Shaping a nanobody against a bacterial SRPBCC family protein

The starting design is a 116-residue nanobody (VHH) set against several loops and a helix of a bacterial SRPBCC family protein.

Target sequence: MQRLIFDHDYSLPPERVFAYLSEHENLGPLFGARILRLRDGTDGHRNGVGSARELKVGPAPPFEETVTEFVPNELIAYEITKGSPLKGHHGEMRFTPEGEGTHLHYEIAFSSKLPGVDFIVAQGLKRNVAKGLASVESAA

Starting nanobody: QLQLVESGGGLVQAGGSLRLSCTASGSVFVAGWFRQGPGKEREFVAVIGTGEGLTYYVDSVKGRFTISRDNAKNTLYLQMNSLKSEDTAVYYCAAIDLKRLENVYWGKGTRVTVSS

Predicted starting complex, target first:
Amino acid sequence: MQRLIFDHDYSLPPERVFAYLSEHENLGPLFGARILRLRDGTDGHRNGVGSARELKVGPAPPFEETVTEFVPNELIAYEITKGSPLKGHHGEMRFTPEGEGTHLHYEIAFSSKLPGVDFIVAQGLKRNVAKGLASVESAA
Amino acid sequence: QLQLVESGGGLVQAGGSLRLSCTASGSVFVAGWFRQGPGKEREFVAVIGTGEGLTYYVDSVKGRFTISRDNAKNTLYLQMNSLKSEDTAVYYCAAIDLKRLENVYWGKGTRVTVSS
Repeated sequence: MQRLIFDHDYSLPPERVFAYLSEHENLGPLFGARILRLRDGTDGHRNGVGSARELKVGPAPPFEETVTEFVPNELIAYEITKGSPLKGHHGEMRFTPEGEGTHLHYEIAFSSKLPGVDFIVAQGLKRNVAKGLASVESAA
Repeated sequence: QLQLVESGGGLVQAGGSLRLSCTASGSVFVAGWFRQGPGKEREFVAVIGTGEGLTYYVDSVKGRFTISRDNAKNTLYLQMNSLKSEDTAVYYCAAIDLKRLENVYWGKGTRVTVSS
């Protein structure tokens, strides 16, 4: 069972940080993946609930993530829906105002069918997500 | 269907070394070694990722065991040094199929006996 927590402060307002991280293709650097949009959301938001992305990491076959919660400028949650060795995967980004800027609280939780795989995945995620989140300030 | 065949088990004196091999019939994503001692449940030993390979070991084998892989040969290795009687077990390899990441396959195991 892995639970990764990332906390990051941005000088940008919540709507800017949220708009950037809600766009599926912008998440590639966080996951070390090439990303292809599969579906638009069904909640009235293109990147909202039911929107989905395909992720291609190295030589492995692609897998799929689907947005499960979407509250503009406040919350994005998602899960793996297809093609993964992980179990119970859940990702959650929370955006709160902090002065003129934004605090991001990002939690990723999962386990794996084969014991030990989750430790390998967690090590890779820690590096890539930390790098990707650090780049948001200049990219957004 | 991915097939895994372990080899290299045997009888060894405490303090000795063995190298286990696991040959896969195709490409694997993440692979690892597990063991089951007499009267015990199967436990995790070591796991290795793709490429340069992030690795993870159970604490009891850190510094003594080294997992590695040769992707050209579809082969996983476990170098076991400074063996203890507690390392006596049937050792299994397991791997996630690179073609379908949901699929986990297990070998039949190879027996390691460490005599004191």

All structures and binding outcomes here come from computation, and none has been measured. Residues are numbered sequentially along each chain, without an antibody numbering scheme.

The nanobody's Phe34, Phe44, Ala94, Ile96, Val104 and Trp106 gather around the target loop from Leu114 to Gly116. Its Val30, Val47, Leu54 and Tyr56 meet the adjoining helix, while its Phe29, Leu98, Leu101 and Glu102 reach the target loops around Ala60 and Pro85. Below, mutated residues always belong to the nanobody, and the residues they touch belong to the target.

1. The first round changes valine 30 to alanine. The valine rests against the target's Val117. The variant ranks better and becomes the current lead. Ala30 only grazes Leu114 and Val117, while the nanobody's Val104 gains contact with Lys113 and its Leu98 eases away from Ala60. The smaller side chain may let the surrounding surfaces settle together more comfortably.

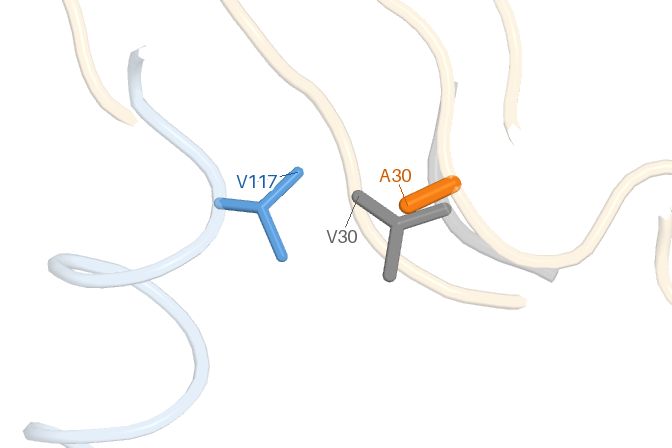
Valine 30 to alanine beside target Val117, with the old side chain gray, the new one orange and the target blue. Dashes in these pictures mark polar contacts in a single prediction; the text follows the consensus of the predictions, so the two can differ.

2. This round combines tyrosine 56 to valine, alanine 94 to valine and lysine 99 to tryptophan. Tyr56 lies against Phe119, Ala94 meets Leu114, and Lys99 brushes Pro61. The combination ranks far worse and is dropped. Both valines keep the old partners and Trp99 reaches Pro59, but contacts elsewhere with the target's Gly116, Pro61 and Lys113 are lost. The wider fit seems disturbed, though no single mutation can be blamed.

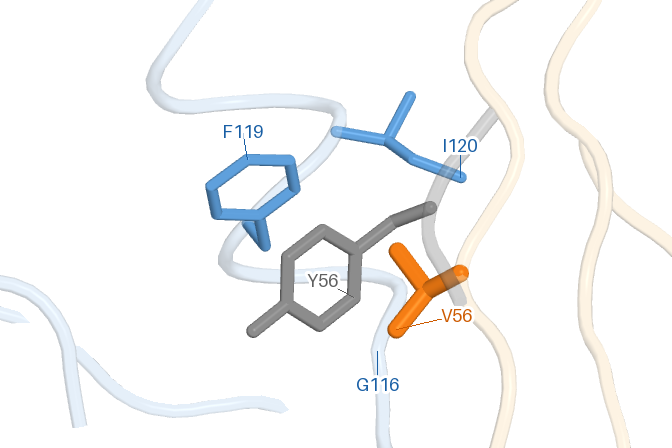
Tyrosine 56 to valine, with target Gly116, Phe119 and Ile120.

3. Next come phenylalanine 29 to tyrosine, leucine 98 to proline and arginine 100 to tyrosine. Phe29 sits on Ala60, Leu98 skims Ala60 and Pro61, and Arg100 just reaches Pro61. The result ranks worse than the current lead. Tyr29 covers Ala60 and Pro61, but Pro98 makes little contact and Tyr100 finds no lasting partner. The nanobody's Ile96 and Trp106 lose Val117 and Leu114, respectively, perhaps because proline constrains the loop between them.

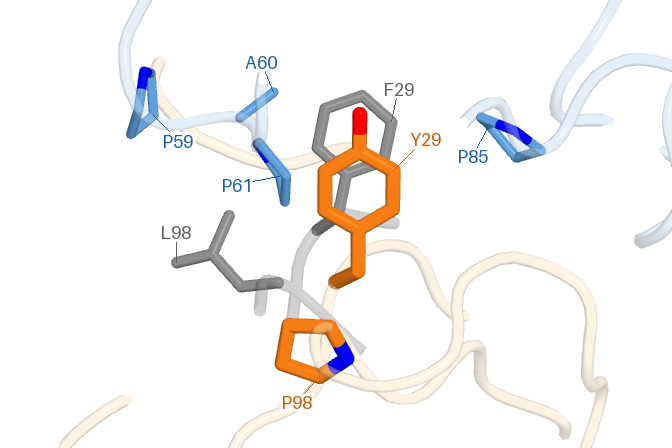
Phenylalanine 29 to tyrosine and leucine 98 to proline, with target Pro59, Ala60, Pro61 and Pro85.

4. Leucine 101 to serine replaces a side chain that touches Ala60, Pro61 and Pro85. This variant ranks worse and is set aside. Serine keeps both prolines but loses Ala60, and the nanobody's Glu102 gains a backbone hydrogen bond to Lys113. A small polar group probably covers this nonpolar patch less well than leucine does.

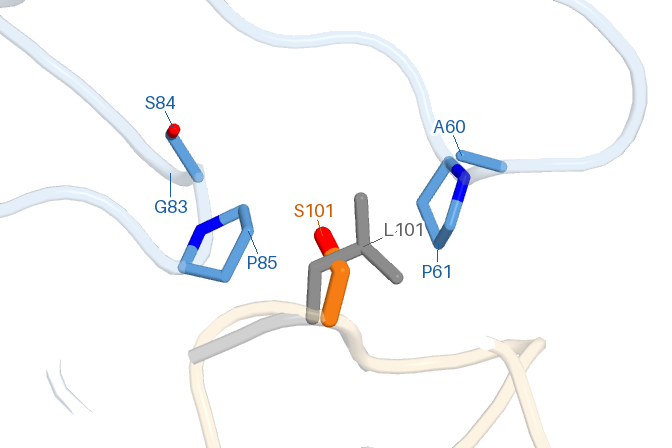
Leucine 101 to serine among target Ala60, Pro61, Gly83, Ser84 and Pro85.

5. Alanine 31 to isoleucine enlarges a residue in faint contact with Leu114. The ranking is essentially unchanged, so alanine stays. Ile31 has no consistent partner, which may explain the indifference. Elsewhere, the nanobody's Phe29 reaches Pro85, its Glu52 forms a salt bridge with Arg127, and its Thr55 makes a backbone hydrogen bond to Gln123, all without evident benefit.

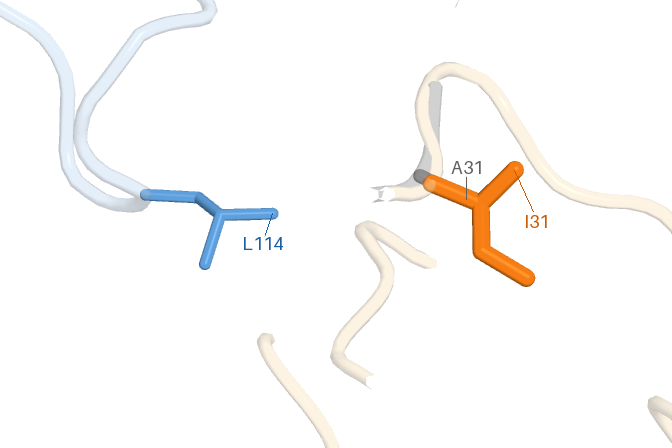
Alanine 31 to isoleucine, shown with target Leu114.

6. Tyrosine 56 to alanine is tried with isoleucine 96 to valine and leucine 98 to aspartate. Tyr56 contacts Phe119, Ile96 contacts Leu114 and Val117, and Leu98 lightly touches Ala60 and Pro61. Together they rank worse, and the current lead stands. Ala56 still meets Phe119, Val96 trades Val117 for Pro85, and Asp98 grazes Pro61. The combined loss of nonpolar surface is a plausible cause.

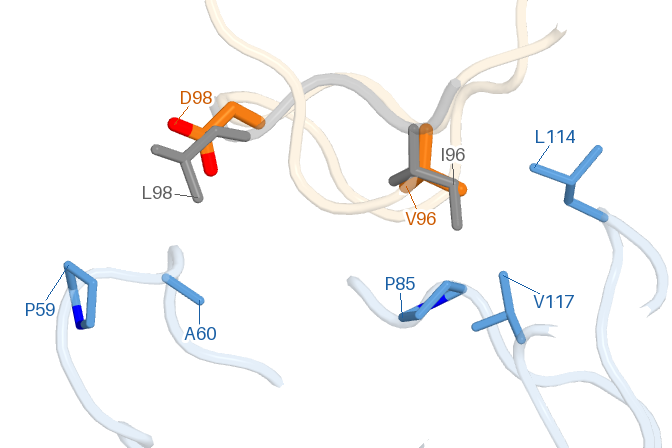
Isoleucine 96 to valine and leucine 98 to aspartate, with target Pro59, Ala60, Pro85, Leu114 and Val117.

7. Glycine 49 to leucine adds a side chain where the nanobody scarcely reaches Ile120. The design ranks better, and Leu49 joins Ala30 in the current lead. Leucine lies against both Val117 and Ile120, probably filling a hydrophobic space beside the target helix. The nanobody's Tyr56 also gains Ile120 and its Phe29 gains Pro85, although its Ile96 gives up Val117 and its Trp106 gives up Leu114.

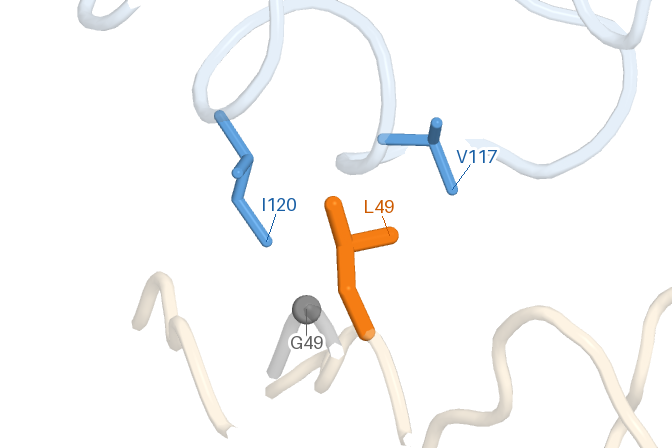
Glycine 49 to leucine beside target Val117 and Ile120.

8. This round makes the mutations phenylalanine 29 to tyrosine, glycine 51 to phenylalanine and valine 104 to threonine. Phe29 touches Ala60 and Pro85, Gly51 has no stable partner, and Val104 touches Lys113 and Leu114. The variant ranks better, and all three are carried forward. Phe51 spans Pro59, Ala60 and Pro61, Tyr29 sits on Pro61 and Pro85, and Thr104 retains Leu114. Aromatic rings stack well against proline, which suggests a reason, but this round cannot divide the credit.

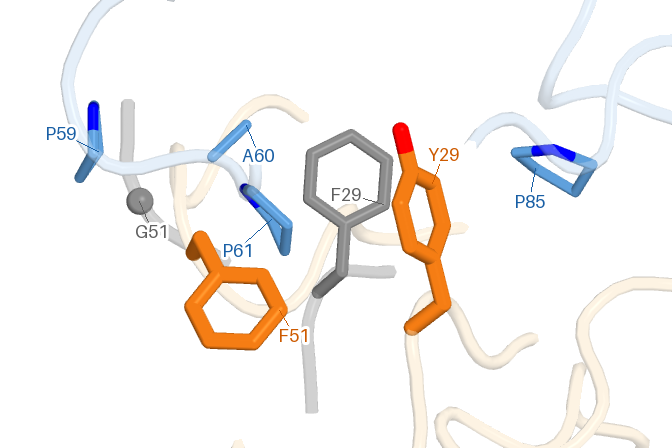
Phenylalanine 29 to tyrosine and glycine 51 to phenylalanine, with target Pro59, Ala60, Pro61 and Pro85.

9. Phenylalanine 51 to proline alters only the residue lying across Pro59, Ala60 and Pro61. It ranks far worse, so phenylalanine remains. Pro51 reaches Pro59 alone. Reduced coverage of the target loop is the likely cost, and proline's restricted backbone may add to it.

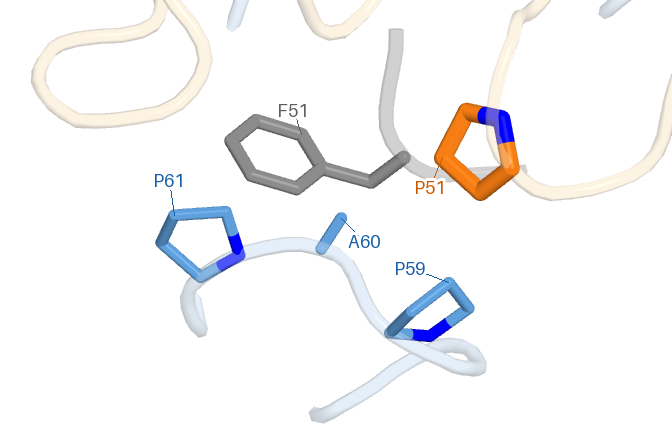
Phenylalanine 51 to proline beside target Pro59, Ala60 and Pro61.

10. Alanine 30 to valine, leucine 49 to glycine and phenylalanine 51 to glycine restore three starting residues. Ala30 skims Leu114 and Val117, Leu49 meets Val117 and Ile120, and Phe51 covers Pro59 through Pro61. Against the current lead, this ranks far worse. Val30 regains Val117, but Gly49 hardly reaches Ile120 and Gly51 holds nothing steadily. Tyr29 and Thr104 are still in the nanobody and apparently cannot make up for the missing packing.

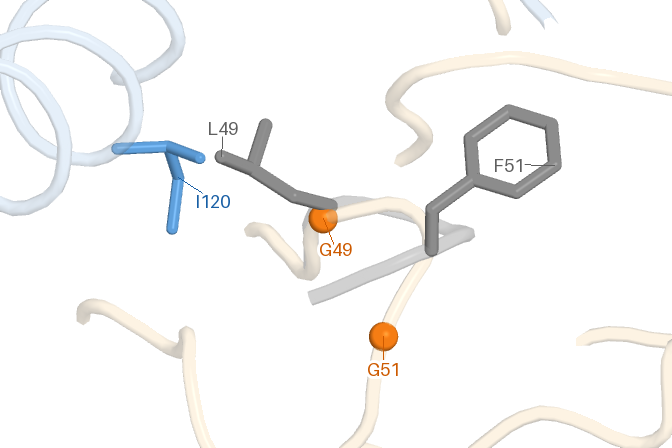
Phenylalanine 51 to glycine and leucine 49 to glycine with target Ile120, the old nanobody overlaid on the new pose.

11. Tyrosine 29 to leucine accompanies leucine 54 to valine and alanine 95 to tyrosine. Tyr29 rests on Pro61 and Pro85, Leu54 meets Ile120, and Ala95 brushes Leu114. The set ranks far worse and is discarded. Leu29 only grazes Ala60, while Val54 and Tyr95 keep much the same contacts as before. The nanobody's Phe51 also loses Ala60 and Pro61, and its Leu49 loses Val117, so the damage may partly act through unmutated residues.

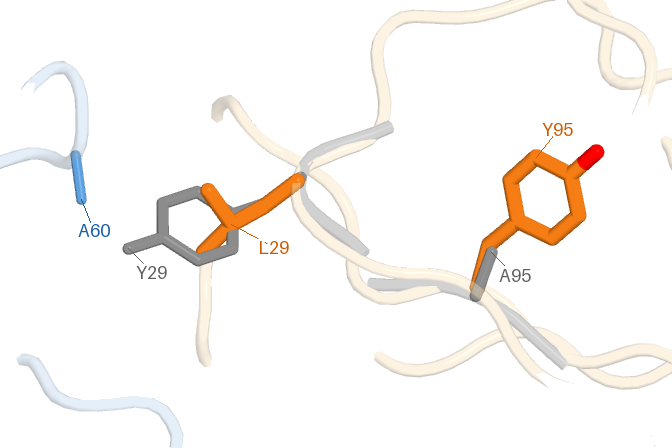
Tyrosine 29 to leucine and alanine 95 to tyrosine with target Ala60, the old nanobody overlaid on the new pose.

12. The mutations here are phenylalanine 51 to serine, glutamate 52 to asparagine and threonine 104 to valine. Phe51 spans Pro59 through Pro61, Glu52 touches Pro59, and Thr104 touches Leu114. The variant ranks worse and is not kept. Ser51 holds only Pro59, Asn52 has no regular partner, and Val104 adds Lys113. Thinner coverage of the Pro59 loop probably outweighs the gains.

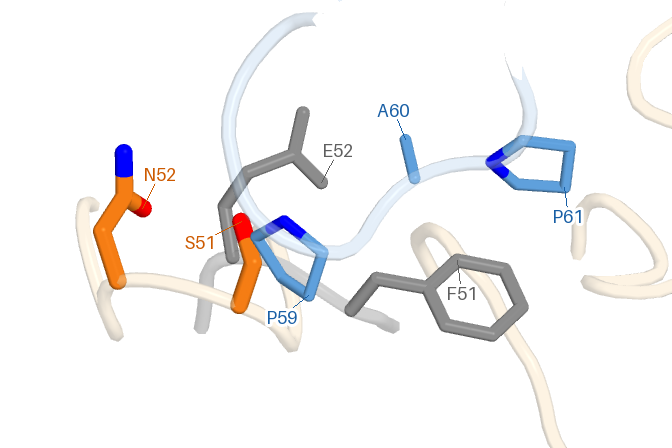
Phenylalanine 51 to serine and glutamate 52 to asparagine, with target Pro59, Ala60 and Pro61.

13. Leucine 101 to glutamate changes a residue that now lies along Gly83, Ser84 and Pro85. It ranks worse, leaving leucine in place. Glu101 keeps Gly83 and makes a backbone hydrogen bond to Lys113, but loses Ser84 and Pro85, and the nanobody's Thr104 leaves Leu114. As with serine, a polar replacement seems a poor exchange for leucine's hydrophobic packing.

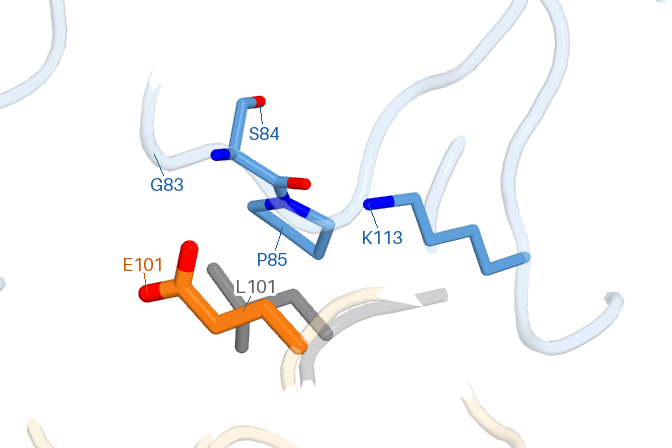
Leucine 101 to glutamate, with target Gly83, Ser84, Pro85 and Lys113.

14. Phenylalanine 51 to aspartate exchanges the ring over Pro59, Ala60 and Pro61 for a short acidic group. The design ranks far worse than the current lead. Asp51 retains only Pro59, while the nanobody's Leu49 loses Val117 and its Leu101 loses Gly83. The nonpolar side chains of this target loop offer a charge no partner, which probably compounds the loss of the ring.

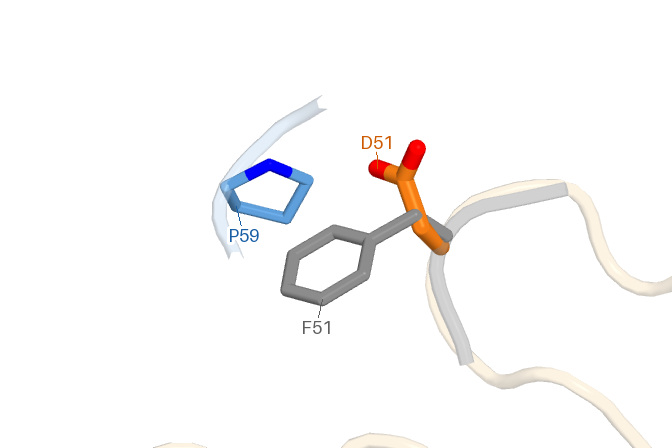
Phenylalanine 51 to aspartate with target Pro59, the old nanobody overlaid on the new pose.

15. Phenylalanine 51 to valine puts a branched hydrophobic residue in place of the same ring on Pro59 through Pro61. This ranks worse, though by less than proline or aspartate, and is dropped. Val51 also touches only Pro59. Hydrophobicity alone appears insufficient without the reach and broad face of phenylalanine.

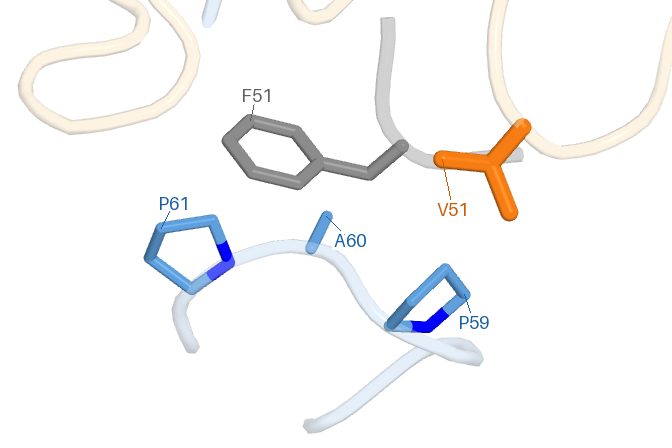
Phenylalanine 51 to valine beside target Pro59, Ala60 and Pro61.

16. Glutamate 102 to aspartate shortens a residue in slight contact with Lys113. The two designs rank about level, and the current lead is retained. Asp102 makes a backbone hydrogen bond to Lys113. With the charge preserved and little packing at stake, the exchange probably matters little.

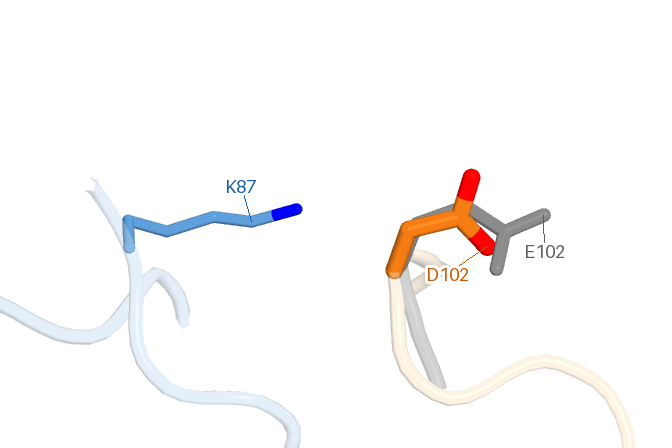
Glutamate 102 to aspartate, shown with target Lys87.

17. Alanine 30 to tryptophan is combined with leucine 101 to threonine and glutamate 102 to isoleucine. Ala30 grazes Leu114 and Val117, Leu101 lies along Gly83 through Pro85, and Glu102 brushes Lys113. The variant ranks far worse. It cannot be placed reliably on the target, so no contacts are available to explain the result. Crowding by tryptophan and the loss of leucine would both fit earlier rounds, but remain conjecture.

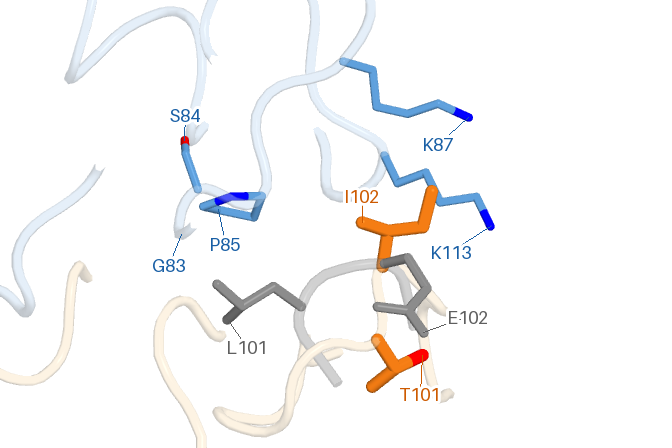
Leucine 101 to threonine and glutamate 102 to isoleucine with target Gly83, Ser84, Pro85, Lys87 and Lys113, the variant overlaid on the earlier design's pose.

The best design overall is the one from round 8. It carries phenylalanine 29 to tyrosine, valine 30 to alanine, glycine 49 to leucine, glycine 51 to phenylalanine and valine 104 to threonine. It ranks far better than the start, and its interface is predicted with confidence.

Final nanobody: QLQLVESGGGLVQAGGSLRLSCTASGSVYAAGWFRQGPGKEREFVAVILTFEGLTYYVDSVKGRFTISRDNAKNTLYLQMNSLKSEDTAVYYCAAIDLKRLENTYWGKGTRVTVSS

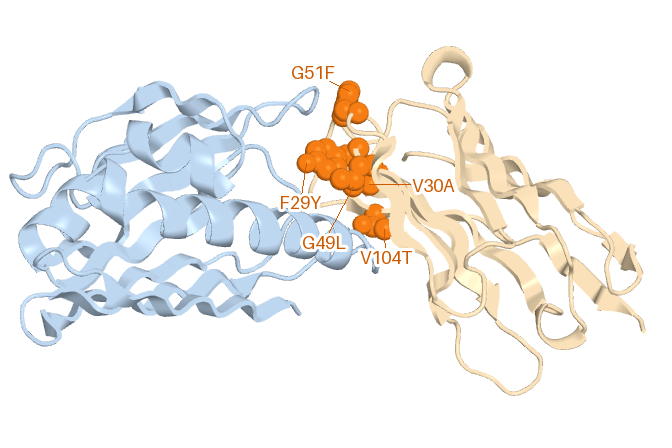
The whole final complex, with the target pale blue, the nanobody pale orange and side chains that differ from the start as orange spheres.

The predictions favor a binder that covers this target's exposed prolines and hydrophobic helix with well-fitted nonpolar side chains. Single mutations support phenylalanine at nanobody position 51, across target Pro59 through Pro61; leucine at 49, against Val117 and Ile120; leucine at 101, along Gly83 through Pro85; and a small alanine at 30. An aromatic residue at 29 also appears suitable, although that position changes only alongside others.

The rest of the modelled interface is mostly hydrophobic too. The nanobody's Phe34, Ile96 and Thr104 surround target Leu114, its Phe44 meets Pro115 and Gly116, and its Val47, Leu54 and Tyr56 line the helix. Their individual contributions are not isolated.

The predictions disfavor short or charged replacements at 51, polar residues at 101 and possibly bulk at 30. Added hydrogen bonds and a salt bridge bring no clear improvement where they appear. Better predicted binding goes chiefly with filling the space beside the helix and covering the proline loops while keeping the neighboring packing intact.